# Nanobody swaps against the RelE toxin

Target, toxin RelE from Erysipelotrichales: MNWDYVLTEEAKKDFKKMDGTQKQIVLAMLEKLRINPLPKFKGGYGIPLGNDTTTGNLSTYLKLKARGFGIRIVYELIEEDGISKVIVIGMREDKKVYKQAVKRIRQQKAD

Starting nanobody, numbered sequentially along the chain: DVQLVESGGGLVQPGGSLRLSCAASESKSLRGTMAWYRQGPGEQRELVAVIFLGSDAWYADSVKGRFTISRDNAKNMVYLLMSNLRPEDTAVYYCNRPSNAPWGQGTQVTVSS

Structure prediction before any mutation:
């Protein structure tokens, strides 16, 4: 399977805000989506998300994390197209990245 | 992993232009995310430009508006077009995939009056 990824416009803005070291870490994390974006239980790098009463429902979405750096990437795997759609790139602090993902997904669906 | 080969560097006057080229030394596709980096004398290697799948690009502030990253999928090449060059652009330039272990030899760009 040839996997690829794309960034939403909001995710591109997230990338632009990061410093040079964070950008390099994020680029390395995103390459995992080219290698294998499947959930970990299917042998991929993706960590499934769920429904959380404080942040909202992400049960069909996945994340990547960079252990030790506090960076998270939330994405949707569109398996039939072999494309991961990157929704948010951010820091894990106070569930902010997951709240942003829920907000962006709701806005995307309203369009 | 893939071995990258950079070319197109040289000596140029301020305000001049150069086009750098990036090739894989094997028949490995460069279609995904590719980046240009540079390392000036006594400096750390820094990210200069990124091209994502398709043609979406990002540029460091120091080169935005002057440099253009591009890709030719038919030739399996990535380019960095550098315009309005300044002495502070003097560096060895490298292309690479993120997380790719080997770095190429790089190509020297020297901007001097």
């Amino acid at each position: 399977m040839n996997w690829d990824y794309v960034l939403t416009e909001e995710a591109k803005k997230d990338f632009k805000k990061m410093d040079g070291t964070q950008k390099q870490i994020v680029l390395a994390m995103l390459e995992k989506l080219r290698i294998n974006p499947l959930p970990k239980f299917k042998g991929g790098y993706g960590i499934p998300l769920g429904n959380d009463t404080t942040t909202g429902n992400l049960s069909t979405y996945l994340k990547l994390k960079a252990r030790g750096f506090g960076i998270r990437i939330v994405y949707e795997l569109i398996e039939e197209d072999g494309i991961s759609k990157v929704i948010v790139i951010g820091m894990r602090e106070d569930k902010k990245v997951y709240k942003q993902a829920v907000k962006r997904i709701r806005q995307q669906k309203a369009d | 992993d893939v071995q990258l080969v950079e070319s197109g560097g040289g000596l140029v006057q301020p305000g001049g232009s150069l086009r750098l080229s990036c090739a894989a030394s094997e028949s490995k596709s460069l279609r995904g995310t590719m980046a240009w980096y540079r390392q000036g004398p006594g400096e750390q290697r820094e990210l200069v430009a990124v091209i994502f799948l398709g043609s979406d690009a990002w540029y460091a502030d120091s080169v935005k508006g002057r440099f253009t990253i591009s890709r030719d999928n038919a030739k399996n090449m990535v380019y960095l077009l550098m315009s309005n060059l300044r002495p502070e652009d003097t560096a060895v330039y490298y292309c690479n995939r993120p997380s790719n272990a080997p770095w190429g030899q790089g190509t020297q760009v020297t901007v001097s009056s």

All structures and effects on binding here are computed, not measured, and reflect how a predictive model judges the interface.

## CDR3 and its surroundings

The first mutant is P98S, and its predicted affinity is far higher than that of the starting design. In the binder's CDR3, serine lies against target L27 and E31, just as proline does. The differences come elsewhere: binder T33 settles against target Y5 and gains a backbone hydrogen bond with R34, and binder Y37 meets target Q24, while binder V50, L53 and D56 lose some packing. Removing the rigid proline may let the nanobody seat differently. P98S becomes the incumbent, the design that further swaps build on.

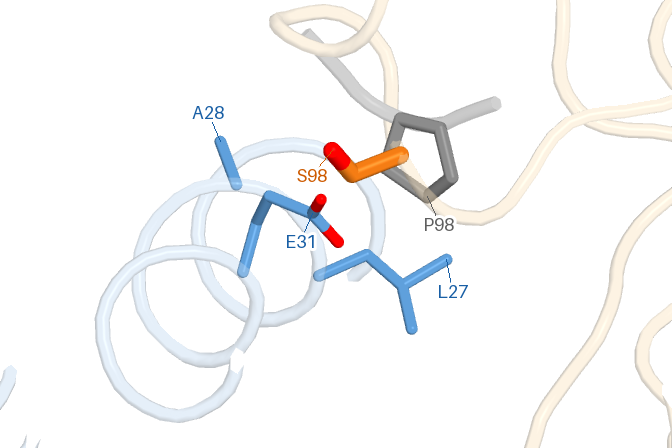
P98S, with the old side chain in gray, the new one in orange and target L27, A28 and E31 in blue. The close-ups each come from a single predicted structure, whose polar contacts are dashed; the text follows the consensus of the predictions, so the two can differ.

Bottom line on N100P: much poorer predicted binding. Binder N100, also in CDR3, rests against target A28, but with proline there the model finds no reliable placement for the nanobody. Proline restricts the backbone and lacks an amide hydrogen, so it may distort the loop.

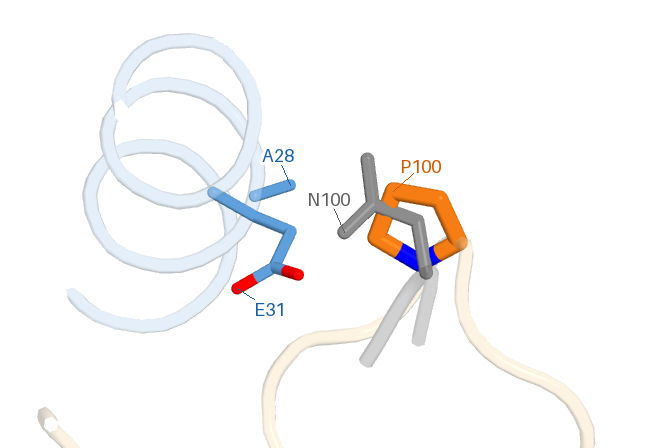
N100P beside target A28 and E31.

With L53F+D56G+R97M, modelled binding appears diminished. In CDR2, F53 makes fuller contact with target V6 and adds a backbone hydrogen bond to K12, but G56 gives up a salt bridge to target K16. In CDR3, M97 still touches target E31 but cannot pair with its charge as arginine does. The lost salt bridges plausibly outweigh the gains, though no swap is isolated.

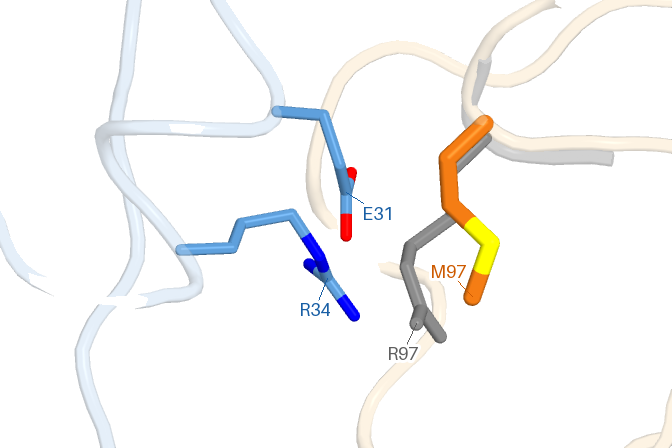
R97M beside target E31 and R34.

The R97N mutant, set against the incumbent, is predicted to be a far weaker binder. Binder R97 lies along target E31 and R34 and forms a salt bridge with E31. Asparagine is shorter and neutral, probably unable to do either job, and no dependable complex emerges.

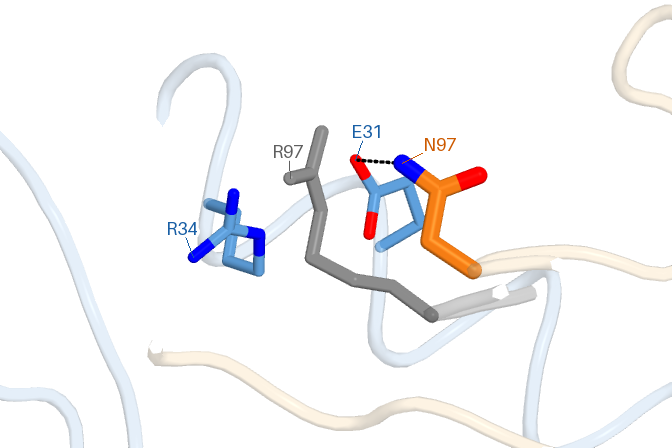
R97N with target E31 and R34.

For R97Y, computed affinity is far lower than the incumbent's. Again the model cannot settle on a binding mode. Tyrosine is large but has no positive charge for target E31, which suggests that size alone cannot replace arginine.

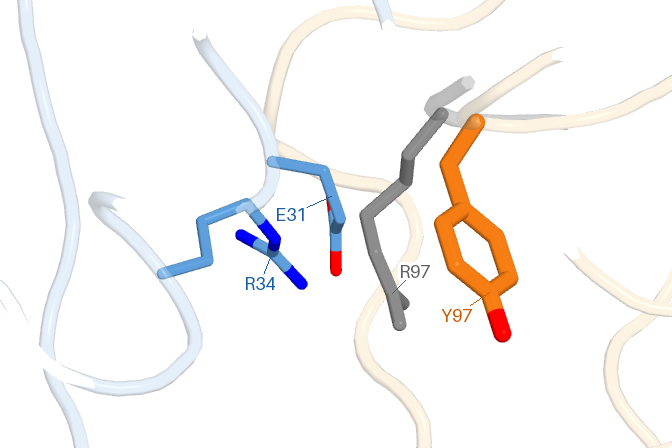
R97Y near target E31 and R34.

## CDR1 and the neighbouring loops

The call on T33N: much poorer predicted binding. Binder T33 in CDR1 sits against target Y5 and makes a backbone hydrogen bond with R34. Asparagine stays against Y5, but the backbone bond moves to that tyrosine, and binder N100 loses contact with target A28. A compact, β-branched side chain may fit here better than a polar amide.

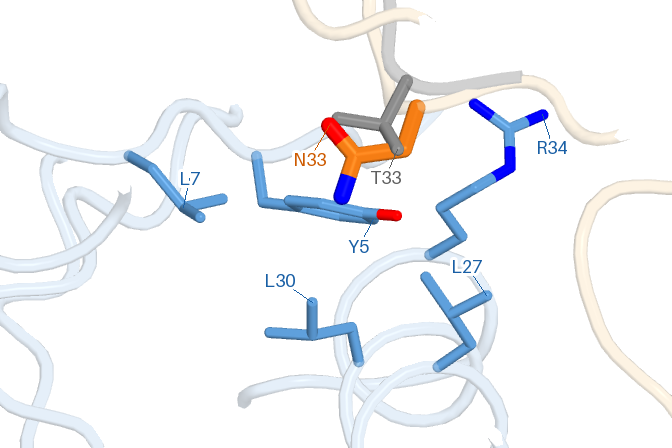
T33N among target Y5, L7, L27, L30 and R34.

In the presence of R31K, predicted binding appears enhanced. Although binder R31 pairs with target D4 in the starting design, it has no consistent partner in the incumbent, and neither does lysine. The contacts do not explain this gain in CDR1. The incumbent is now P98S+R31K.

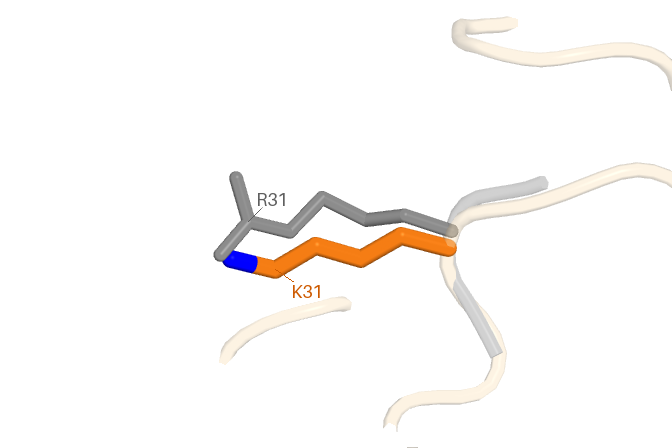
R31K, with no target residue near enough to draw.

Set against the incumbent, S99Y is modelled as a far weaker binder. Serine in CDR3 only grazes target Q24 and A28, whereas tyrosine presses against Q24. Closer contact does not help here, perhaps because the ring is too bulky for the loop to sit comfortably against this target helix.

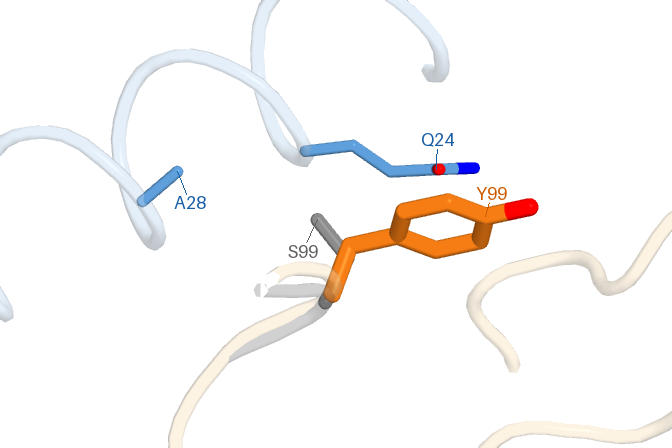
S99Y beside target Q24 and A28.

## CDR2 and the charged contacts

Seemingly, L53I leaves predicted affinity about the same. Leucine and isoleucine both rest against target V6 from CDR2, as expected of hydrophobic side chains of equal size. The incumbent keeps leucine.

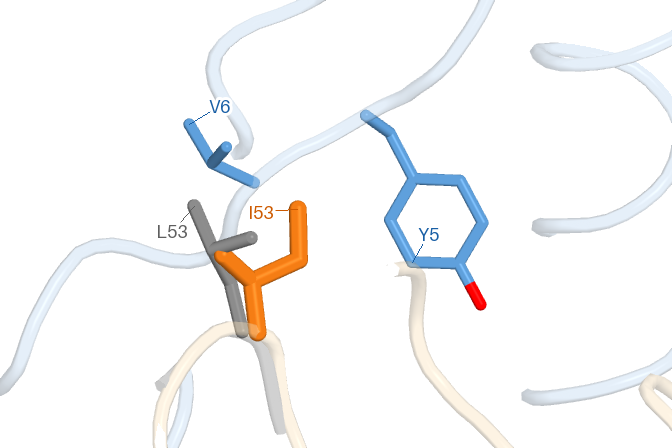
L53I beside target Y5 and V6.

Bottom line on F52A+W58D+R97K: much poorer computed binding. In the incumbent, binder F52 covers target L7, K12 and F15, and binder W58 lies against target K16 and K23. The mutant removes both CDR2 rings, shortens the partner of target E31, and yields no trustworthy complex. Losing so much aromatic surface is a likely cause, but the contribution of each swap is unknown.

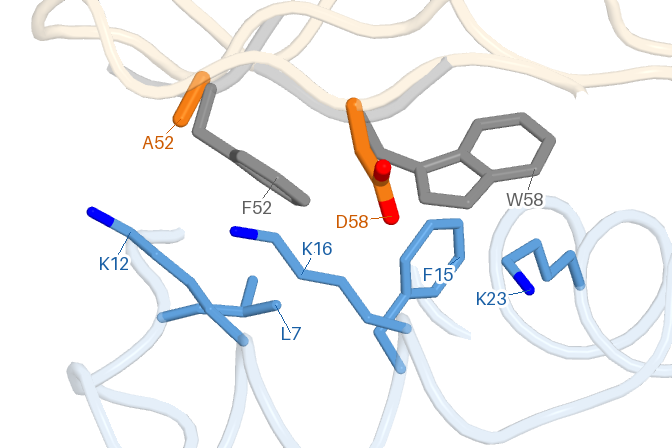
W58D and F52A laid onto the earlier design's pose, with target L7, K12, F15, K16 and K23.

With R97E, modelled binding appears greatly diminished. The CDR3 arginine that pairs with target E31 gives way to a like charge, and the nanobody's placement becomes uncertain. Glutamate could in principle pair with nearby target R34, but that possibility does not seem to compensate.

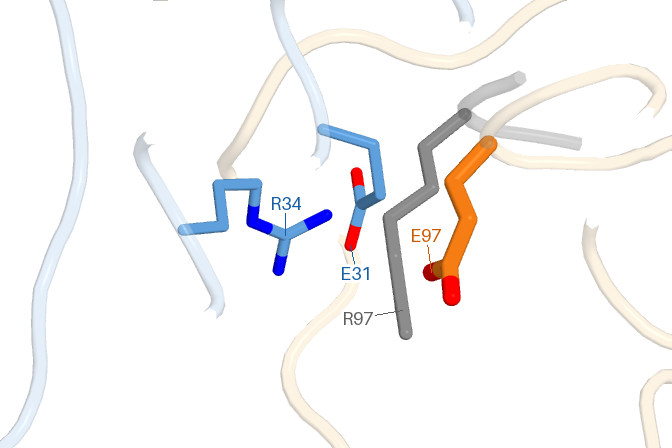
R97E with target E31 and R34.

The L53R mutant, set against the incumbent, is predicted to be a stronger binder. Arginine preserves leucine's contact with target V6 and adds a salt bridge to D4 on the same strand. Its hydrocarbon stem probably stands in for leucine while its charged tip reaches the acid. The incumbent becomes P98S+R31K+L53R.

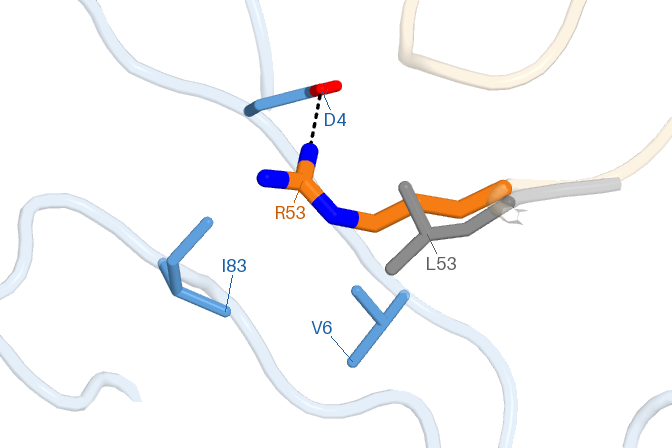
L53R beside target D4, V6 and I83.

## Loops facing the target's strand and helix

For G32L, computed affinity is far lower than the incumbent's. Glycine in CDR1 only brushes target D4 and R34, while leucine lies firmly against both. Meanwhile binder R45 loses its backbone hydrogen bond with target Q24, and binder N100 loses its hydrogen bond to target A28 and its contact with E31. The added bulk may lever other parts of the interface apart.

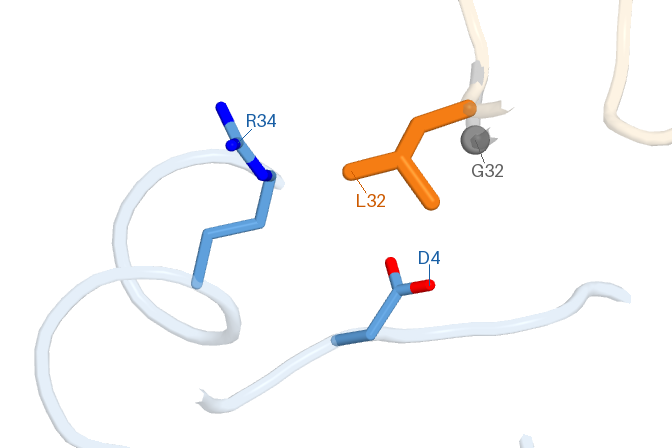
G32L with target D4 and R34.

The call on R53H+S99F+N100Q: poorer predicted binding. Binder H53 keeps target V6 but drops the salt bridge to D4. In CDR3, F99 leans on target Q24, and Q100 touches target A28 without asparagine's hydrogen bond. Binder Y37 and R45 also let go of target Q24, and binder S98 of target L27, although binder R97 gains a backbone bond with target R34. Both the lost charge and the ring at 99 are plausible causes, given L53R and S99Y, but they cannot be separated here.

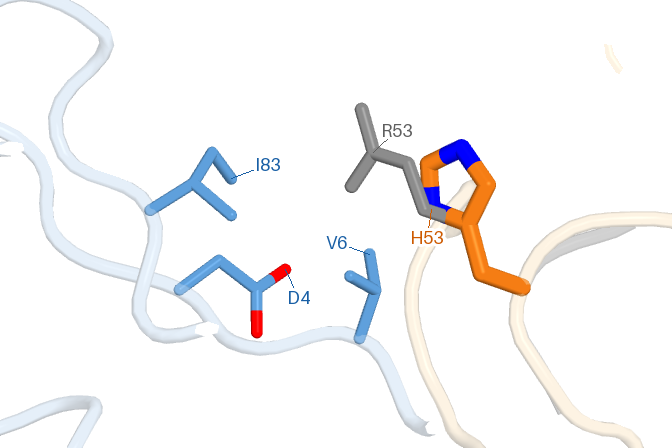
R53H beside target D4, V6 and I83.

In the presence of T33V+S55Q+N100T, modelled binding appears enhanced. Binder V33 keeps threonine's branched shape and its contact with target Y5, and restores a backbone bond to R34 that the incumbent lacks. Position 55 in CDR2 has no regular partner before or after. Binder T100 only skims target A28, giving up the hydrogen bond there and the contact with E31.

Elsewhere, binder F52 reaches target K16, binder R97 gains a backbone bond with target R34, and binder S99 bonds to the backbone of target Q24, while binder S98 loses target L27. The benefit may come from this broader adjustment, with no single swap to credit. All three join the incumbent.

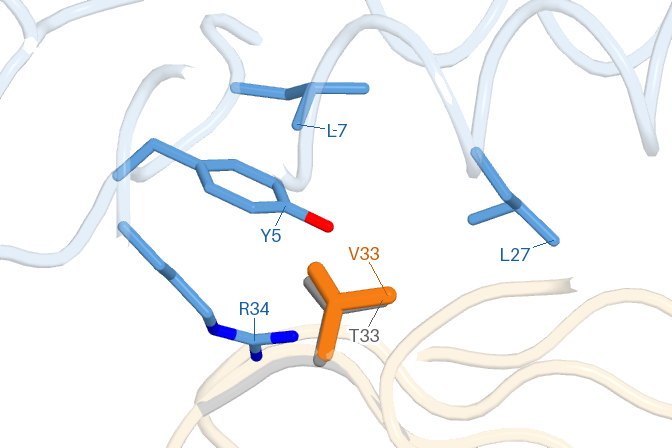
T33V among target Y5, L7, L27 and R34.

Set against this incumbent, R97D is predicted to be a weaker binder. Aspartate forms a salt bridge with target R34, but it loses the backbone bond there and puts a negative charge beside target E31. Together with R97E, this suggests that pairing with E31 is worth more than pairing with R34.

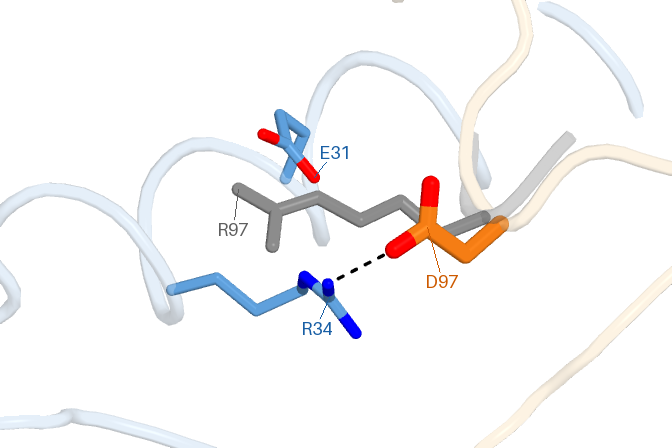
R97D with target E31 and R34.

## The whole interface

The best design carries R31K+T33V+L53R+S55Q+P98S+N100T. It is predicted to bind far better than the start, with a confidently modelled interface.

Its sequence: DVQLVESGGGLVQPGGSLRLSCAASESKSLKGVMAWYRQGPGEQRELVAVIFRGQDAWYADSVKGRFTISRDNAKNMVYLLMSNLRPEDTAVYYCNRSSTAPWGQGTQVTVSS

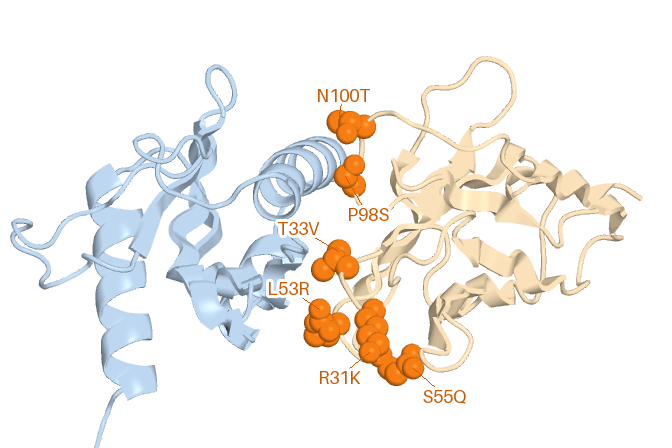
The final complex, with the target in pale blue, the binder in pale orange and side chains that differ from the start as orange spheres.

The predictions favor a hydrophobic centre: binder F52 against target L7, K12, F15 and K16, supported by binder L47, V50 and W58. Around it they favor complementary charges, with binder R53 at target D4, binder D56 at target K12 and K16, and binder R97 at target E31. Every lone replacement tried for R97 lowers predicted binding.

Small side chains are favored at binder positions 32, 33, 98 and 99: glycine at 32, a β-branched residue at 33 facing target Y5, and serines at 98 and 99 along the target helix bearing Q24 and E31. Lysine is preferred to arginine at binder position 31, for no visible reason. In the binder, the predictions argue against proline at 98 or 100, bulk at 32 or 99, asparagine at 33 and, less certainly, stripping the aromatic rings from CDR2.